The target was the transcriptional regulator MraZ from Bordetella bronchiseptica: MFQGSSALTLDAKGRISIPTRHRDALMDRAEGRLTLTRHPDGCLLVYPRPEWEEKRAQIAAFPMSARALQRLLLGNAQDVDIDGSGRVLIAPELRNASGMTRDVMLLGMGAHFELWDAASLARREAEDLAQGMPDVLNQFSF

The starting design was an 84-residue minibinder: GLRAAYERYRRVLAQAEREPSEAIDDELGLARSALQDAIEARAERAPGSEEARDARRALRRINRNKDFPRSFREMLDLGRRLLQ

The predicted pose of the binder on its target:
Amino acid sequence: MFQGSSALTLDAKGRISIPTRHRDALMDRAEGRLTLTRHPDGCLLVYPRPEWEEKRAQIAAFPMSARALQRLLLGNAQDVDIDGSGRVLIAPELRNASGMTRDVMLLGMGAHFELWDAASLARREAEDLAQGMPDVLNQFSF
Amino acid sequence: GLRAAYERYRRVLAQAEREPSEAIDDELGLARSALQDAIEARAERAPGSEEARDARRALRRINRNKDFPRSFREMLDLGRRLLQ
Repeated sequence: MFQGSSALTLDAKGRISIPTRHRDALMDRAEGRLTLTRHPDGCLLVYPRPEWEEKRAQIAAFPMSARALQRLLLGNAQDVDIDGSGRVLIAPELRNASGMTRDVMLLGMGAHFELWDAASLARREAEDLAQGMPDVLNQFSF
Repeated sequence: GLRAAYERYRRVLAQAEREPSEAIDDELGLARSALQDAIEARAERAPGSEEARDARRALRRINRNKDFPRSFREMLDLGRRLLQ
């Protein structure tokens, strides 16, 4: 279970450091193996490889009406490993697609993460808060 | 250059050991990346030399070591040796 946010910096080669608080779980559960792909919201999805393999099977079974989403998720999937420095390379095409240049945010989202350009995340959060209450709040209390 | 990247890495590693934080962890990763780049650049200037081959071999070994505290210490030792 991953939660919380971390402010990270891309290095000159497009790598980020995986926060120390997540490394043990990622080494234990996935041997440091990750899969990155695009999210329709403009960020990147970061999955431990075993979790991705379960998701990949579900995505492969999408109906024809969801082919565009299937193409986005599977067609942009890239396997990467956490290296001995605790870093992961984000390929240039994935950085370009998500608007990442330097300052990024890694968000724990349960079994996976979202990786955002920091300014883009701030704008998205402001927009989301401005749009009102989602229906799920009818069933959830703080 | 190599000396500057090594000195930065040494300072940040010591700070991370003394006062851990997410901000220092991120800076440590950047400092390690800069040191690796400086070592690789030095090796590229004399690619057939014994020093270049030894440095690249050491980098590969250190970067495969998933014992992260040891890996960061070994990177420091490599930088020091190349400056001697």

The site on MraZ comprised strand and loop residues between Ser5 and Arg15, a helical stretch from Thr20 to Met27, and the Asp83–Gly86 loop with neighbouring Arg87. Binder helix 2 lay across this surface, while helices 3 and 4 and their connecting loop approached the region around target Gly84. All structures and effects described here were predicted, and none rests on a binding measurement.

## Step 1: D26N

D26N, in helix 2, was predicted to be neutral. Like aspartate, asparagine rested against target Leu8 and hydrogen-bonded to the backbone and side chain of Thr9, suggesting that the charge was dispensable. The starting design was retained.

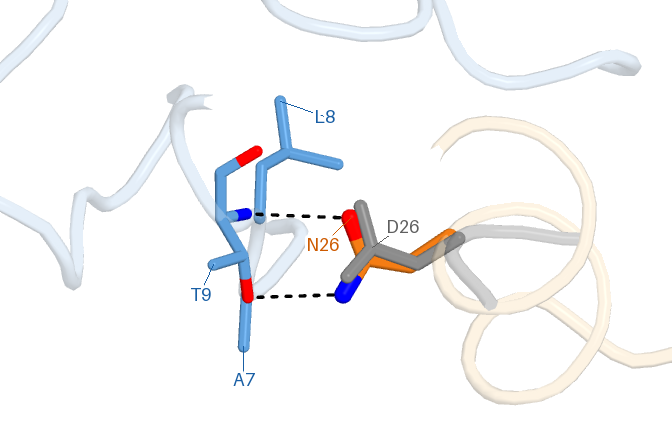
D26N beside target Leu8 and Thr9, with the old side chain in gray, the new one in orange and target residues in blue. Dashes in these pictures mark polar contacts in a single prediction; the description keeps to bonds found in a majority of the models.

## Step 2: E22N and F68Y

Combining E22N in helix 2 with F68Y in helix 4 ranked worse. Binder Glu22 had formed a hydrogen bond to target Ser6 and a salt bridge with Arg21, while binder Phe68 had nestled among target Arg23, Met27 and Gly84–Gly86. The variant could not be placed reliably, leaving its contacts unknown.

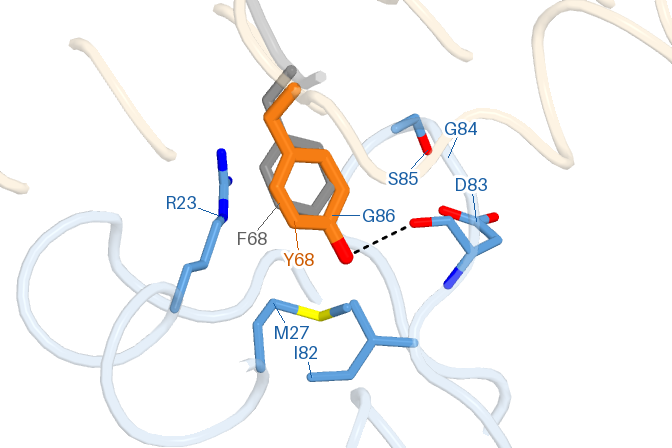
F68Y with target Arg23, Met27 and Ile82–Gly86.

## Step 3: L30H and S33H

The predicted effect of L30H with S33H, both in helix 2, was negative. Binder Leu30 had covered target Thr9 and Asp11, and binder Ser33 had hydrogen-bonded to target Asp11 and Arg15. The imidazole rings may have fitted poorly, but no dependable model of the complex emerged.

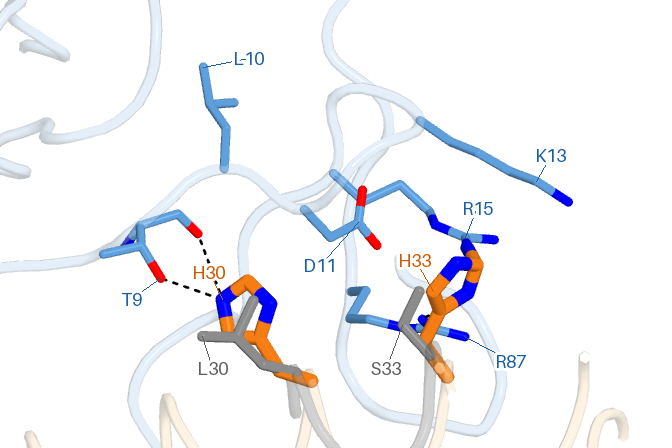
L30H and S33H near target Thr9, Asp11 and Arg15.

## Step 4: E22N and F68D

E22N with F68D was predicted to be strongly deleterious, and the binding geometry was uncertain. Since step 2 shared E22N, the steeper decline pointed to binder Asp68. A short carboxylate presumably replaced the nonpolar surface of phenylalanine less well than tyrosine did.

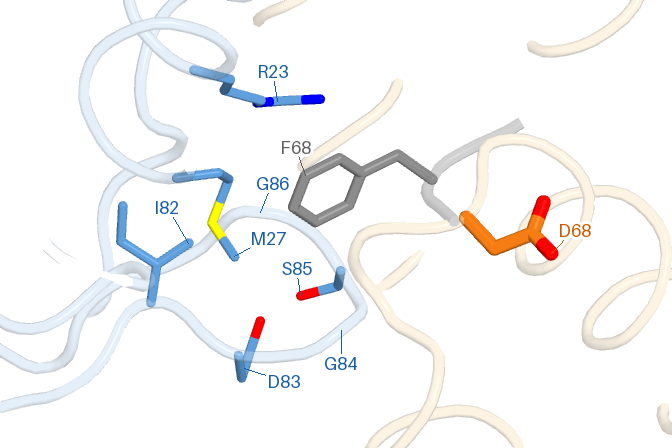
F68D, superimposed on the earlier design's pose, with target Arg23, Met27 and Ile82–Gly86.

## Step 5: E22I and L30V

The E22I and L30V variant ranked far worse. Isoleucine could not reproduce the polar bonds to target Ser6 and Arg21, and valine offered less reach toward target Thr9 and Asp11. Either loss might have mattered, although the binder's placement was too uncertain to tell.

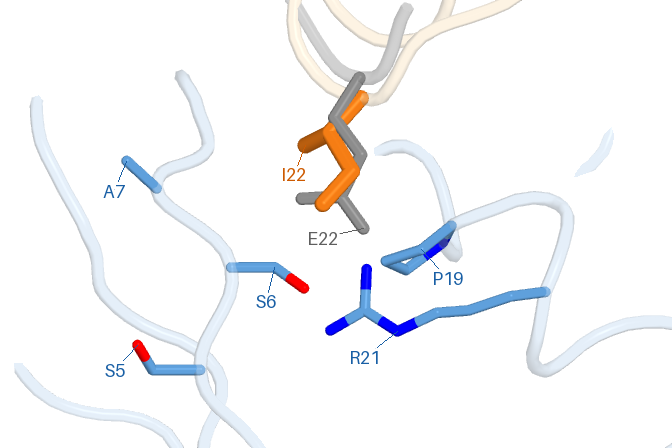
E22I beside target Ser6, Pro19 and Arg21.

## Step 6: R32F

R32F, in helix 2, greatly outperformed the starting design in silico. Binder Arg32 had touched target Ser85, whereas phenylalanine lay against both Ser85 and Arg87. The mutation probably helped by replacing a positive charge near target Arg87 with a flat ring suited to packing against arginine. This became the best design so far.

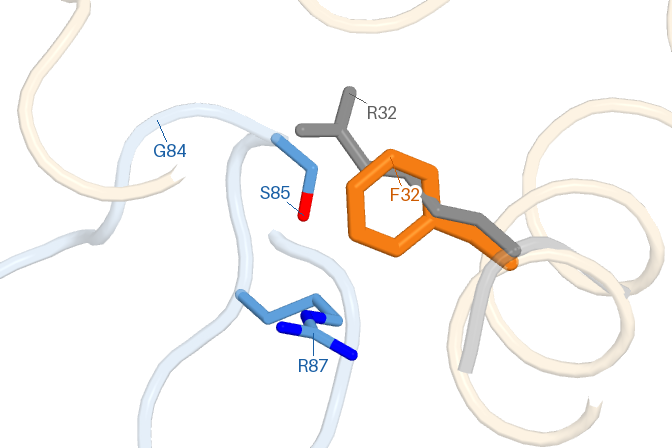
R32F with target Gly84, Ser85 and Arg87.

## Step 7: D25E and Q36E

Adding D25E and Q36E to helix 2 was predicted to be beneficial. The longer Glu25 kept the hydrogen bond to target Thr20 and also reached its backbone. At binder position 36, a hydrogen bond to target Arg87 gave way to salt bridges with Arg15 and Arg87, a plausible match for this basic patch. Their contributions were not separated here, and both mutations were carried forward.

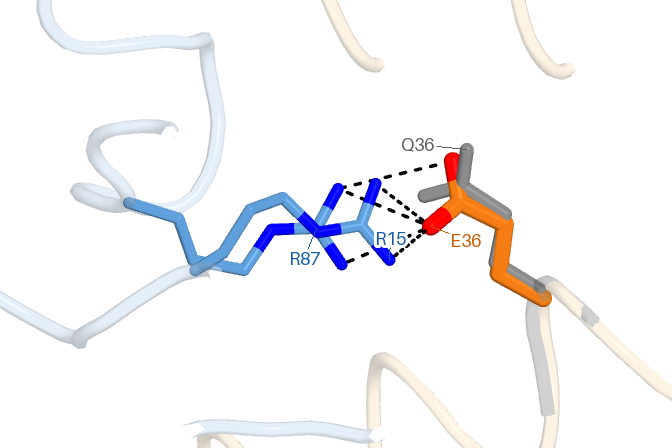
Q36E with target Arg15 and Arg87.

## Step 8: D26N

In the new background, D26N ranked about level with the best design so far and was not adopted. Some packing against target Thr9 was lost, but the hydrogen bonds to it persisted, again suggesting that an amide sufficed.

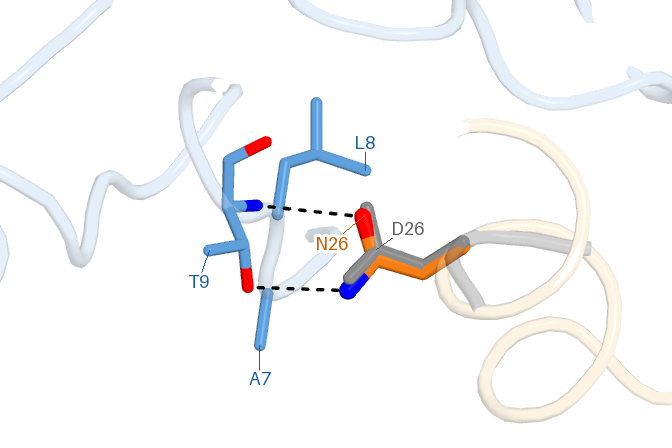
D26N alongside target Ala7, Leu8 and Thr9.

## Step 9: K66R and S71T

K66R, in the loop before helix 4, and S71T, within that helix, together had a positive predicted effect. Arg66 exchanged contact with target Met27 for a hydrogen bond to the backbone of target Glu31. Binder Thr71 preserved the hydrogen bond to the target Gly84 backbone and added packing against Gly84 and Ser85, presumably through its extra methyl group. Both entered the best design so far.

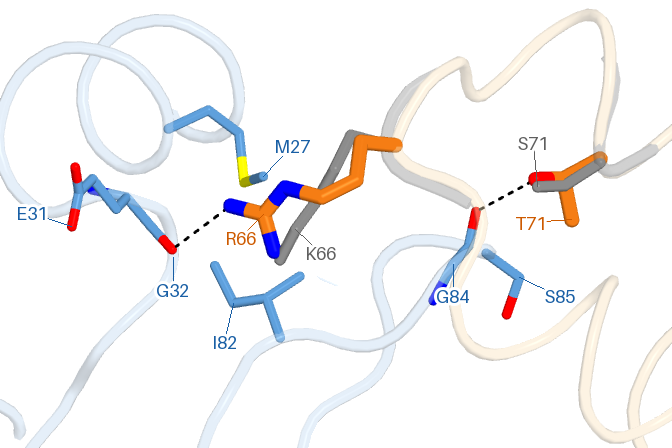
K66R and S71T with target Met27, Glu31, Gly84 and Ser85.

## Step 10: E25D and F32R

The reversions E25D and F32R ranked far worse. Asp25 maintained the hydrogen bonds to target Thr20, but binder Arg32 replaced the ring's packing against target Arg87 with a nearby like charge. Together with step 6, this implicated position 32 as the likelier cause.

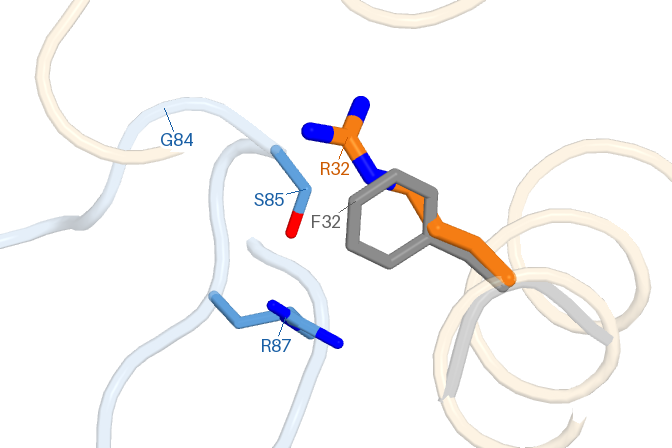
F32R near target Ser85 and Arg87.

## Step 11: T71N

T71N underperformed in silico. Asparagine still hydrogen-bonded to the backbone of target Gly84 but lost threonine's close fit against Gly84 and Ser85. Packing therefore appeared to matter here in addition to the hydrogen bond.

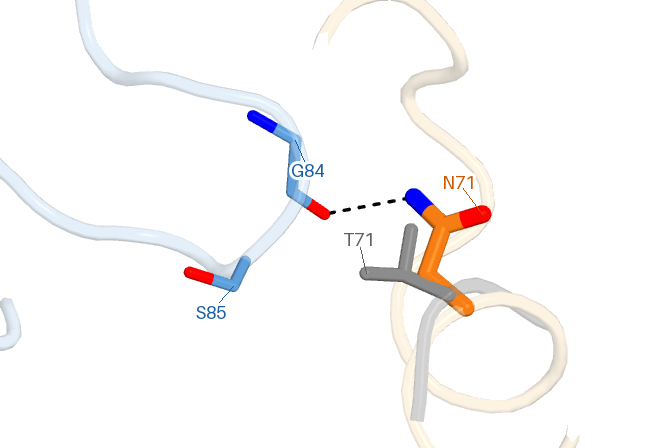
T71N beside target Gly84 and Ser85.

## Step 12: F68L

F68L was predicted to be deleterious. Leucine reached target Arg23 and Ser85 but no longer Met27, Gly84 or Gly86, and binder Phe72 also lost contact with target Ser85. Hydrophobicity alone seemed insufficient at a site spanned by the broader phenyl ring.

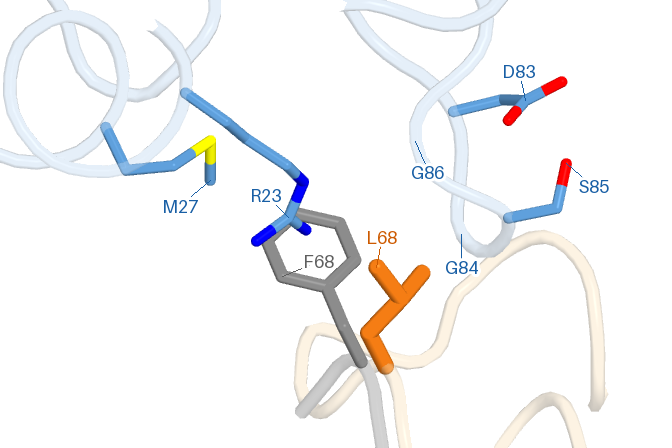
F68L with target Arg23, Met27 and Asp83–Gly86.

## Step 13: S33D and E36R

The predicted effect of S33D with E36R was strongly negative. Binder Ser33 had hydrogen-bonded to target Asp11 and Arg87, and binder Glu36 had paired with target Arg15 and Arg87. Each mutation would have brought like charges together, although repulsion remained an inference because the variant had no well-defined placement.

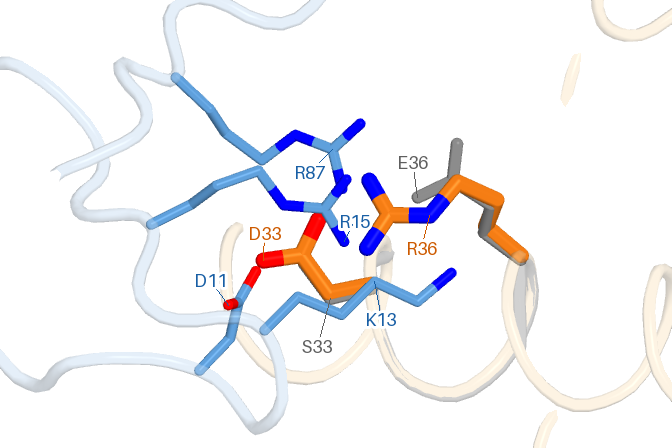
S33D and E36R, superimposed on the earlier design's pose, with target Asp11, Arg15 and Arg87.

## Step 14: L30F and N63S

L30F combined with N63S, in helix 3, ranked far worse. Phe30 contacted target Thr9 and Asp11 as leucine had. Binder Ser63 kept the main-chain hydrogen bond with target Gly84 but lost asparagine's bond to target Arg87. These modest differences did not readily explain so large a decline.

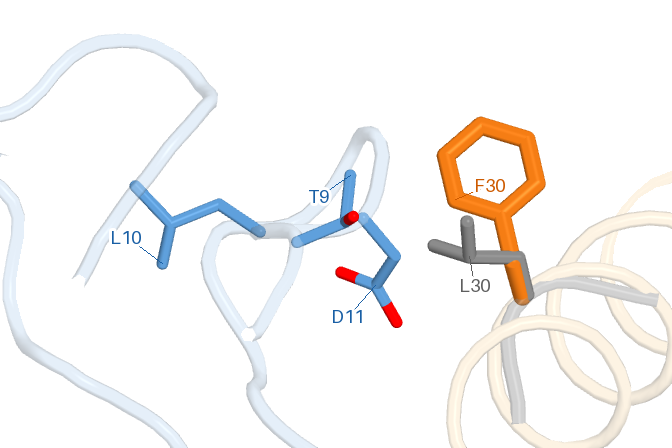
L30F with target Thr9, Leu10 and Asp11.

## Step 15: E22Y and S33N

Together, E22Y and S33N underperformed severely in silico. Tyr22 still leaned on target Arg21 but gave up the salt bridge and the hydrogen bond to target Ser6. Binder Asn33 retained hydrogen bonds to target Asp11 and Arg87 while its packing shifted from Asp11 to Arg15. Contacts were both gained and lost elsewhere, and neither mutation could be singled out.

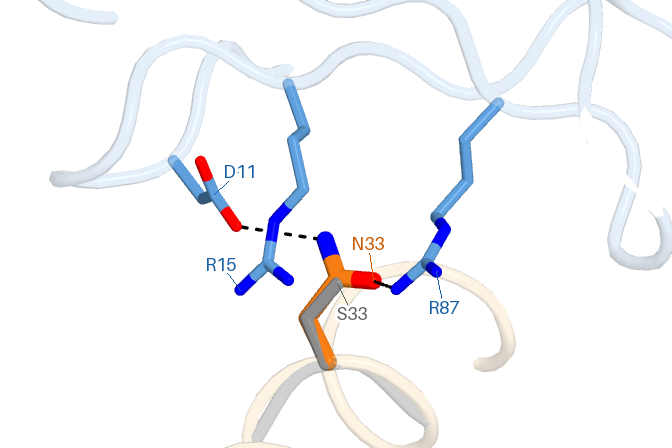
S33N among target Asp11, Arg15 and Arg87.

## Step 16: E25D and D54E

E25D with D54E was predicted to be neutral and was not kept. Asp25 hydrogen-bonded to target Thr20 without reaching its backbone, and binder position 54, in helix 3, made no persistent target contact with either side chain. This tolerance suggested that the gain in step 7 owed more to Q36E.

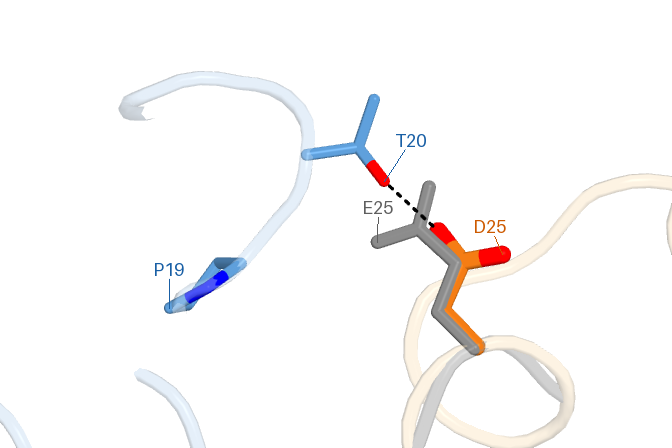
E25D beside target Pro19 and Thr20.

## Step 17: E22Q and L30H

The pair E22Q and L30H ranked worse. Gln22 touched target Ser6 and Pro19 but lacked glutamate's polar bonds to Ser6 and Arg21. Binder His30 retained leucine's packing partners and added hydrogen bonds to target Thr9. These may not have offset the lost salt bridge or the cost of burying a polar ring.

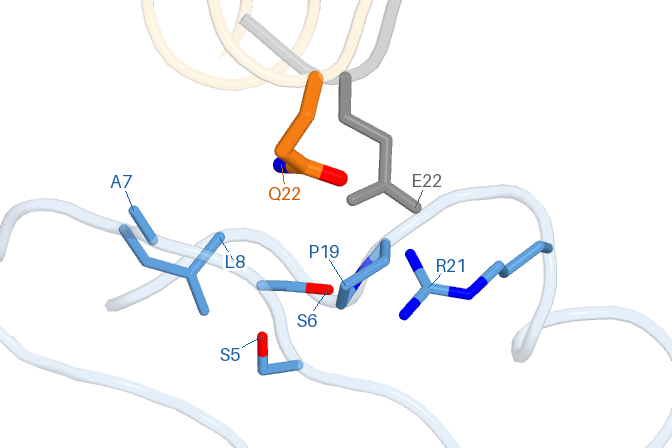
E22Q with target Ser6, Pro19 and Arg21.

## The final design

The best design overall arose in step 9 and ranked far better than the start, carrying D25E, R32F, Q36E, K66R and S71T: GLRAAYERYRRVLAQAEREPSEAIEDELGLAFSALEDAIEARAERAPGSEEARDARRALRRINRNRDFPRTFREMLDLGRRLLQ

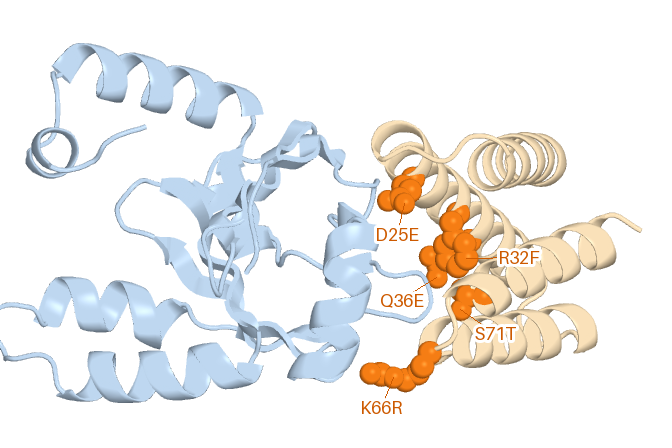
The final complex, with MraZ in pale blue, the binder in pale orange and side chains that differ from the start as orange spheres.

The predictions most clearly favored close packing around target Gly84–Arg87. Single mutations supported phenylalanine over arginine at binder position 32, phenylalanine over leucine at 68, and threonine, which both hydrogen-bonded and packed, over asparagine at 71.

Along helix 2, the favored binder matched the target's charges, with Glu36 facing target Arg15 and Arg87, and Glu22 facing target Arg21. It also kept the nonpolar Leu30, the small polar Ser33 and, in helix 3, the hydrogen-bonding Asn63, although the evidence for all five came from paired mutations. Binder Asp37 and Glu40 formed salt bridges with target Lys13 but were never varied. Either acidic residue appeared acceptable at binder position 25, as did aspartate or asparagine at 26.

The predictions argued against positive charge near target Arg87 and smaller side chains at binder position 68. With less certainty, they also disfavored removing the carboxylate at 22, replacing Leu30 or enlarging Ser33.